A tryptophan, the only one in the target, sat on a short strand flanked by two helices, and together they formed the binding site. The target was an addiction module antitoxin from Chlorobiaceae, and the binder was a nanobody. Nothing was measured at the bench: structures and effects on binding alike were computed.

The target sequence: MKVQWSRSARKRLEEIEAYISLDRPETARKLIRSLITKTALKLSQYPQIGRAGRLAGTRELVYRDAPFLVVYTVRNDTITVLTVFHTSQQFPQSSSSDL

The starting nanobody: QVQLVESGGGLVQPGGSLRLSCAASGFTLGPNTTYDMGWFRQAPGQGLEAVAAISGNTGSTYYADSVKGRFTISRDNSKNTLYLQMNSLRAEDTAVYYCAAIIIEFGFVYTVRVYWGQGTLVTVSS

The two are predicted to dock like this:
């Protein structure tokens, strides 16, 4: 079983790494490697583990202990990651005071 | 072409020791590749559990909490062989143990390949 990160998904990984690197550069690289490895292990064992995706023909792997959602497809022996979202990215609430 | 061959399983009494080996062959590793190796186990009626892993590039290790202090993962780069030293074995360590290799190619796209061995049975029983 092969897991391939599309050019778009690779770009998203690089953007996430750059964002985290602003504060914690050593942590950023380890986190991205961990995401790549965990995704490959889970999907190689259980290709259908993700929920049906919003886009037809895709699946979504949601991590409970990490702020990532991985969008992928399964074709024969190849799993293609189409993109990655940062699921818990909350900008600090500078103010929620309306009135 | 890529092959992982486990050996060293068997029957052992509680408190005993075993050493598992995983001979790896057929890898083509370029300058833009990394690889990690690890041991996984599956007890009857259970899912796969990650036991231990080692980075082929850095030597960093990981252990499941259930085996910390009892198991030691190591690698002989000259023989391309992964080892798992299992000490103080318990009945709950009974499982089929699988070697796995994870190869990441950092090219135009990132390609991750996961290879599994056939497994070796470890039985811990009186």

Numbering ran sequentially along each chain, with no antibody scheme. The binder's CDR3 loop paired with the target's strand through backbone hydrogen bonds, while its framework leaned against target Leu41 and Gln45. Each variant was built on the incumbent, the best design so far.

## Ile104Tyr

With Ile104Tyr in CDR3, predicted affinity increased. Isoleucine had rested against target Ile36; tyrosine kept that contact and added a hydrogen bond to Thr37 on the same helix. A ring tipped with a hydroxyl probably suited this partly greasy, partly polar surface. This variant became the incumbent.

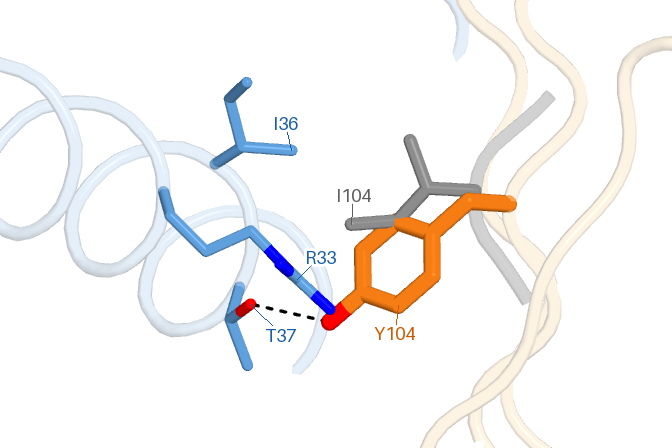
Ile104Tyr by target Arg33, Ile36 and Thr37, with the old side chain gray, the new orange and the target's residues blue. In every panel, a dashed line is a polar contact in that particular model; the text goes by what most predictions agree on, which may be fewer bonds.

## Val109Trp

Val109Trp, further along CDR3, was expected to hurt. Both side chains touched only target Ser6, so the extra bulk found no new partner. Binder Thr111 also lost its hydrogen bond to target Gln4.

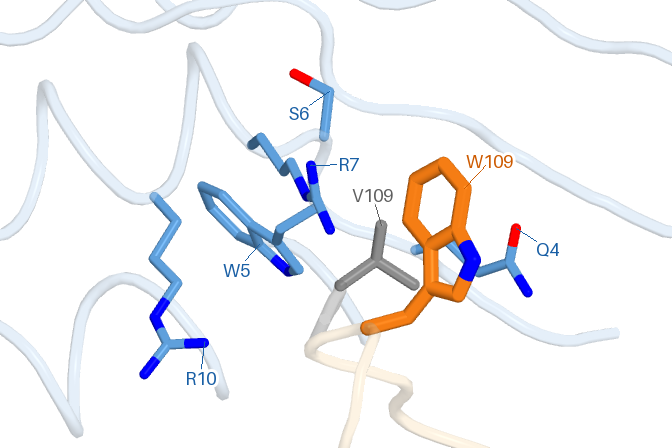
Val109Trp near target Gln4, Ser6 and Arg7.

## Thr111Ile

Thr111Ile left predicted affinity about the same, and the incumbent stayed. Isoleucine kept threonine's contact with target Lys2 but gave up the packing and hydrogen bond with Gln4. Binder Val114 gained a backbone bond to target Met1, which may have compensated.

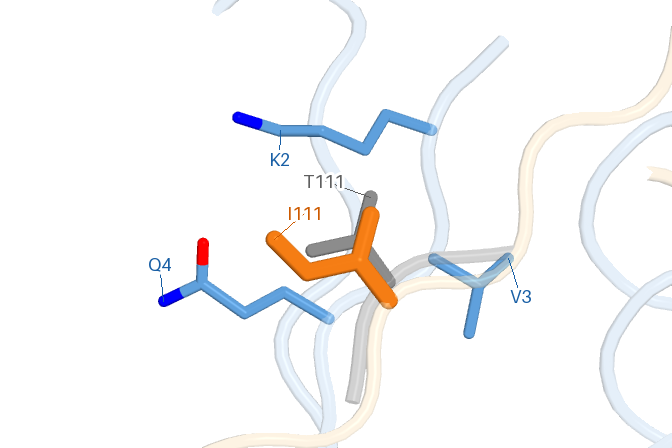
Thr111Ile beside target Lys2, Val3 and Gln4.

## Val112Phe

Val112Phe was computed to be strongly unfavorable. Valine had bonded through its backbone to target Val3 and tucked its side chain against Ala40. The variant could not be placed reliably; perhaps a ring had no room between strand and helix.

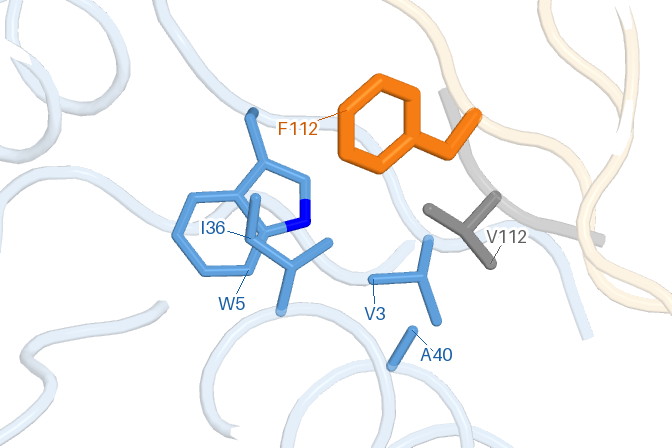
Val112Phe among target Val3, Trp5, Ile36 and Ala40.

## Asp36Gln/Tyr110Trp

Together, Asp36Gln/Tyr110Trp made little predicted difference and were not kept. In CDR1, aspartate's salt bridge to target Arg33 gave way to a glancing contact with Thr37. In CDR3, tryptophan retained tyrosine's backbone bond to target Trp5 and its packing against Trp5, Arg10, Leu13 and Ile36. The replacements could have been neutral or could have cancelled out.

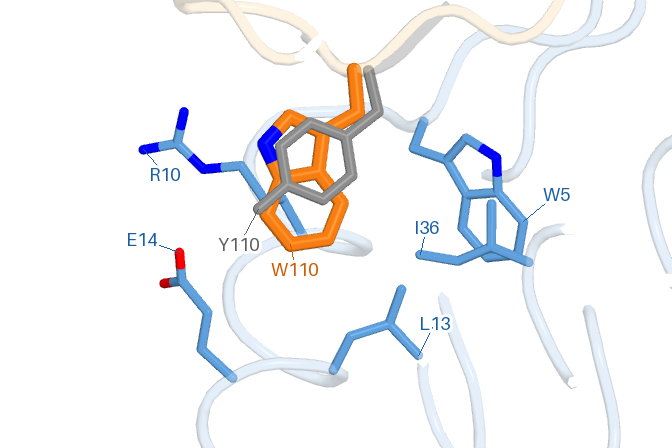
Tyr110Trp facing target Trp5, Arg10, Leu13 and Ile36.

## Ile102Tyr

After Ile102Tyr, early in CDR3, predicted affinity decreased sharply. Isoleucine had lain against target Leu41, which binder Phe40 and Trp116 also touched. No dependable complex emerged, possibly because tyrosine crowded this hydrophobic cluster.

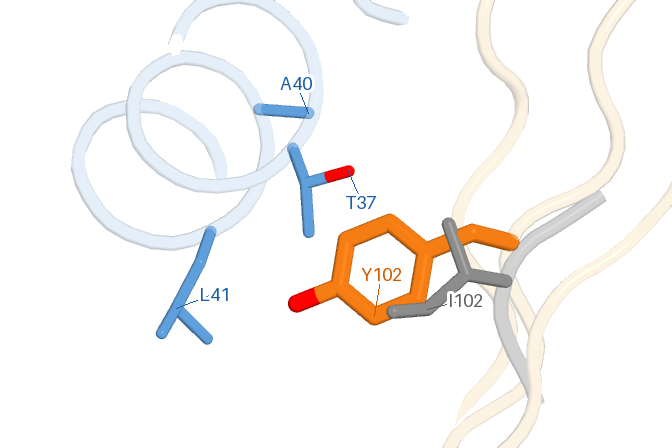
Ile102Tyr near target Thr37, Ala40 and Leu41.

## Tyr104Glu

Tyr104Glu was expected to hurt badly, and the binder's placement became uncertain. The ring that had covered target Ile36 and carried a hydroxyl to Thr37 was gone. A carboxylate was presumably a poor neighbour for that isoleucine.

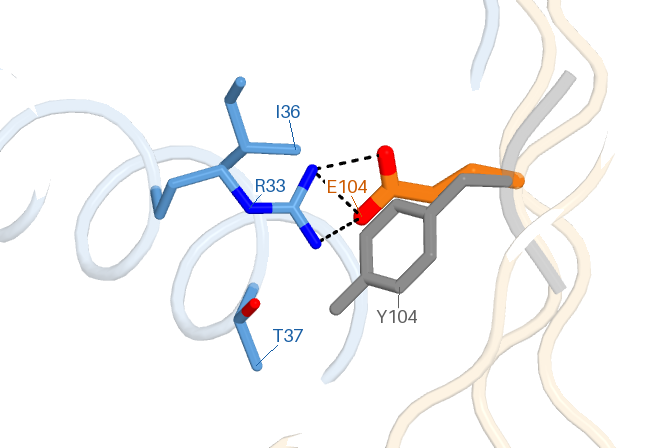
Tyr104Glu beside target Arg33, Ile36 and Thr37.

## Thr111Gln/Val114Ala

The pair Thr111Gln/Val114Ala was computed to be very unfavorable. Threonine had engaged target Lys2 and Gln4, and valine had covered Ala40 and Leu41. Alanine may have left that helical patch bare, but no trustworthy structure resulted, and neither replacement could be blamed alone.

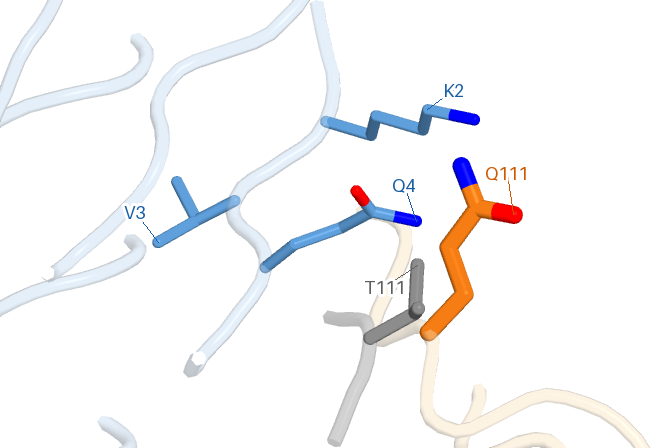
Thr111Gln, laid onto the earlier design's pose, by target Lys2, Val3 and Gln4.

## Tyr110Lys

Tyr110Lys brought a large decrease in predicted affinity. Tyrosine had nestled among target Trp5, Arg10, Leu13 and Ile36. Lysine's contacts could not be assigned, but a positive charge would probably be unwelcome among hydrophobic groups and beside an arginine.

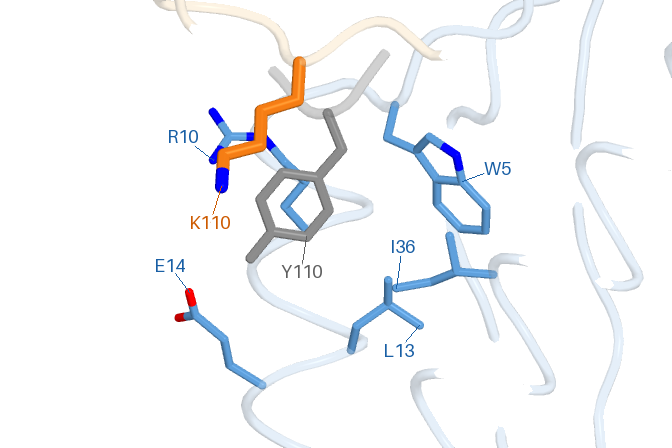
Tyr110Lys among target Trp5, Arg10, Leu13 and Ile36.

## Val112Tyr

For Val112Tyr, the computed effect was severely unfavorable, with no convincing bound arrangement. As with phenylalanine, the likely trouble was size, since the ring had to fit where compact valine had met target Ala40.

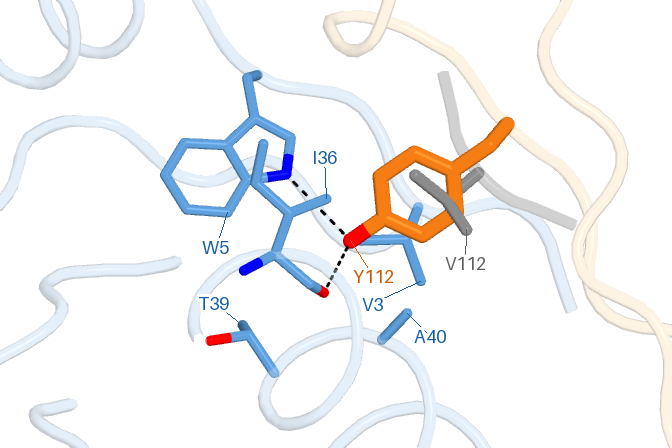
Val112Tyr near target Val3, Trp5, Thr39 and Ala40.

## Val109Asn

Val109Asn decreased predicted affinity. Asparagine gave up valine's contact with target Ser6 and only grazed Arg10, while binder Thr111 let go of target Gln4. Asparagine favors extended strands less than valine does, which may have loosened this stretch.

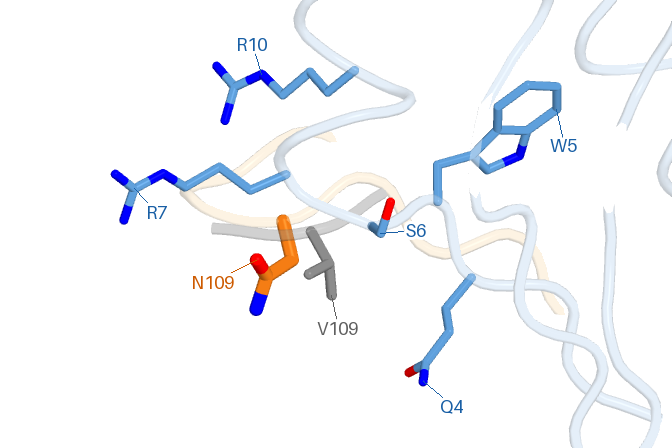
Val109Asn alongside target Gln4, Ser6 and Arg10.

## Thr111Trp

Thr111Trp was expected to hurt greatly, and its binding geometry was unresolved. Threonine had lain across target Lys2 and Gln4. Because isoleucine had been tolerated without the hydrogen bond, bulk seemed the likelier problem.

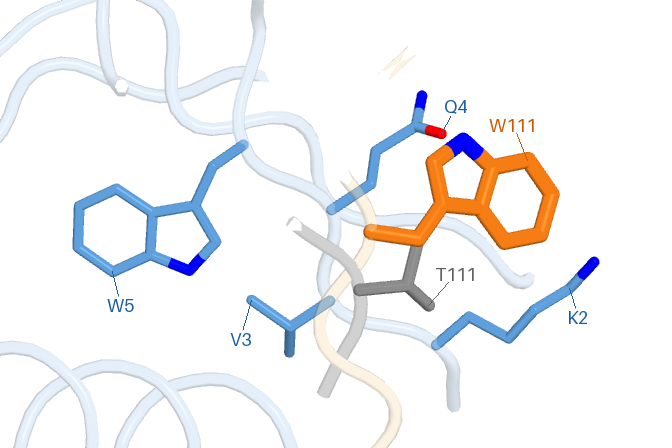
Thr111Trp by target Lys2, Gln4 and Trp5.

## Phe108Glu/Val109Ile

Phe108Glu/Val109Ile was computed to be favorable and became the incumbent. Glutamate kept phenylalanine's backbone hydrogen bond to target Arg10 and added a salt bridge to Arg7. Isoleucine reached target Gln4 and Arg7 as well as Ser6. Charge pairing, broader packing or both could have been responsible. Elsewhere, binder Phe106 met target Arg33, and binder Thr111 again lost its hydrogen bond, which therefore looked dispensable.

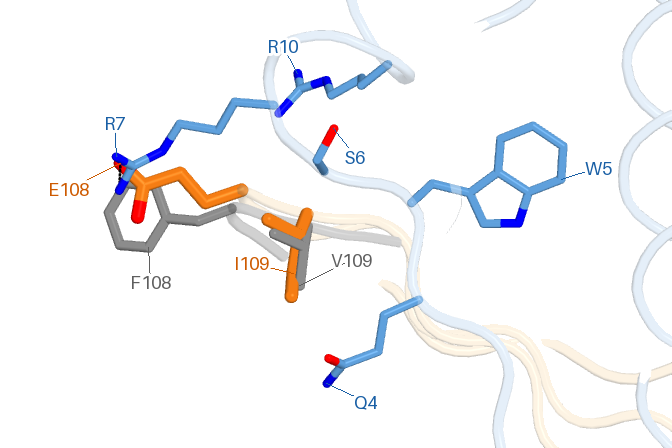
Phe108Glu/Val109Ile beside target Gln4, Ser6, Arg7 and Arg10.

## Tyr104Val

With Tyr104Val, predicted affinity decreased. Valine still touched target Ile36 but lost tyrosine's contact with Arg33 and hydrogen bond to Thr37. The salt bridge from binder Asp36 to target Arg33 also disappeared. Hydrophobic contact alone apparently did only part of the job.

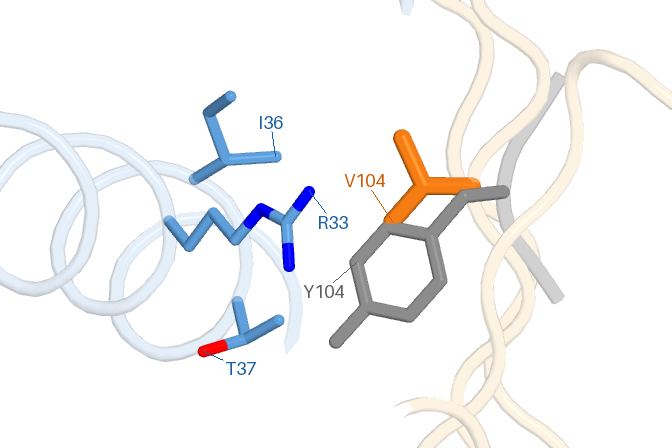
Tyr104Val facing target Arg33, Ile36 and Thr37.

## Tyr110Ile

Tyr110Ile was expected to help, and this variant took over as incumbent. Isoleucine preserved the backbone bond to target Trp5 and the packing against Trp5 and Arg10, but no longer reached Leu13 or Ile36. Binder Glu108 lost its bond to target Arg10, and binder Phe106 left target Arg33. These losses did not explain the gain; isoleucine's preference for strands was one possible reason.

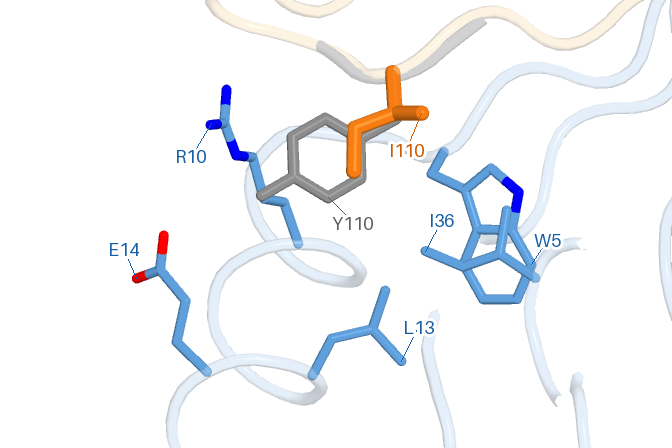
Tyr110Ile with target Trp5, Arg10, Leu13 and Ile36.

## Val112Trp

Val112Trp produced a steep decrease in predicted affinity, leaving no credible model of the complex. Every aromatic tried here had now fared alike, suggesting that valine occupied a tight space between target Val3 and Ala40.

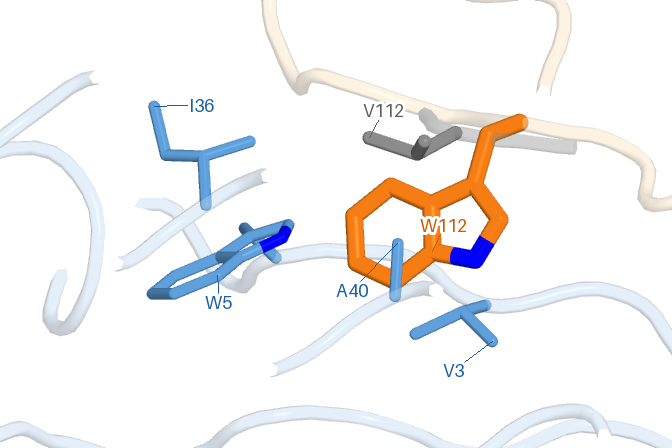
Val112Trp amid target Val3, Trp5, Ile36 and Ala40.

## Ile102Tyr in a new background

Made on the updated incumbent, Ile102Tyr was again computed to be highly unfavorable. This time tyrosine could be placed, keeping isoleucine's contact with target Leu41 and adding Thr37. Binder Thr111 lost touch with target Gln4, while binder Val114 gained a backbone bond to target Met1. The contacts did not account for so large a penalty.

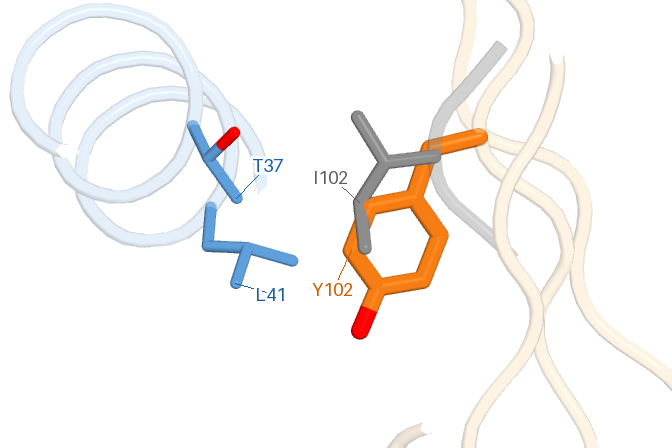
Ile102Tyr next to target Thr37 and Leu41.

## Gly107Ile

Gly107Ile, in CDR3, was expected to hurt. The backbone hydrogen bond to target Arg10 survived, and binder Glu108 regained its own, so the contacts offered no explanation. The loop may have needed a bend that glycine adopts more easily.

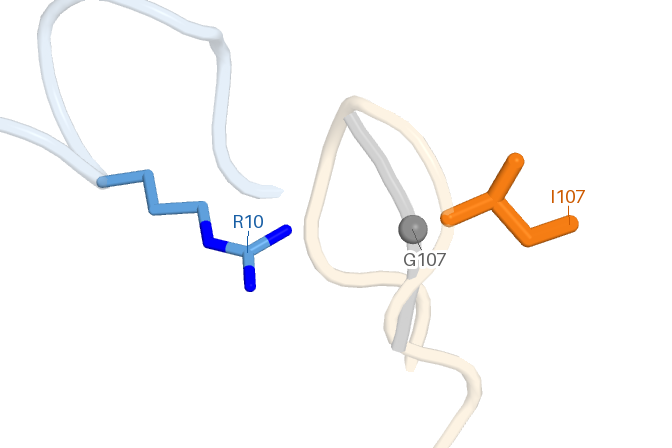
Gly107Ile beside target Arg10.

The best design overall was the Tyr110Ile variant, which carried Ile104Tyr/Phe108Glu/Val109Ile/Tyr110Ile. Its predicted affinity was far above that of the start, and its interface was modelled with confidence.

Its sequence: QVQLVESGGGLVQPGGSLRLSCAASGFTLGPNTTYDMGWFRQAPGQGLEAVAAISGNTGSTYYADSVKGRFTISRDNSKNTLYLQMNSLRAEDTAVYYCAAIIYEFGEIITVRVYWGQGTLVTVSS

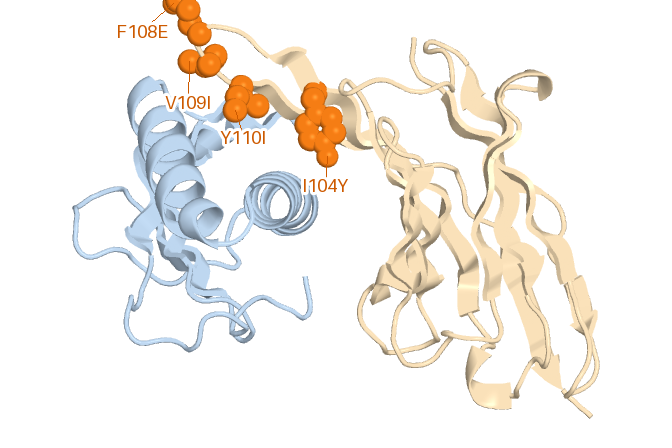
The whole final complex, with the target pale blue, the binder pale orange and the side chains that differ from the start as orange spheres.

What did this target want from a binder? The predictions favored a CDR3 that paired with its strand, with binder positions 110 and 112 bonding through the backbone to target Trp5 and Val3. Compact, branched side chains suited that stretch: isoleucine at 110, threonine or isoleucine at 111 and valine at 112. Glutamate at 108, facing target Arg7, and isoleucine at 109 were favored as a pair, with glycine kept at 107.

Along the target's helix, tyrosine at binder position 104 did best, combining packing with a hydrogen bond, and binder Asp36 paired with target Arg33. The hydrophobic binder residues Phe40, Ile102, Val114 and Trp116 surrounded target Leu41.

The predictions argued most strongly against aromatics at binder position 112, tyrosine at 102, tryptophan at 111, glutamate at 104, lysine at 110 and the Thr111Gln/Val114Ala pair. Tryptophan or asparagine at 109, valine at 104 and isoleucine at 107 carried smaller but clear computed costs.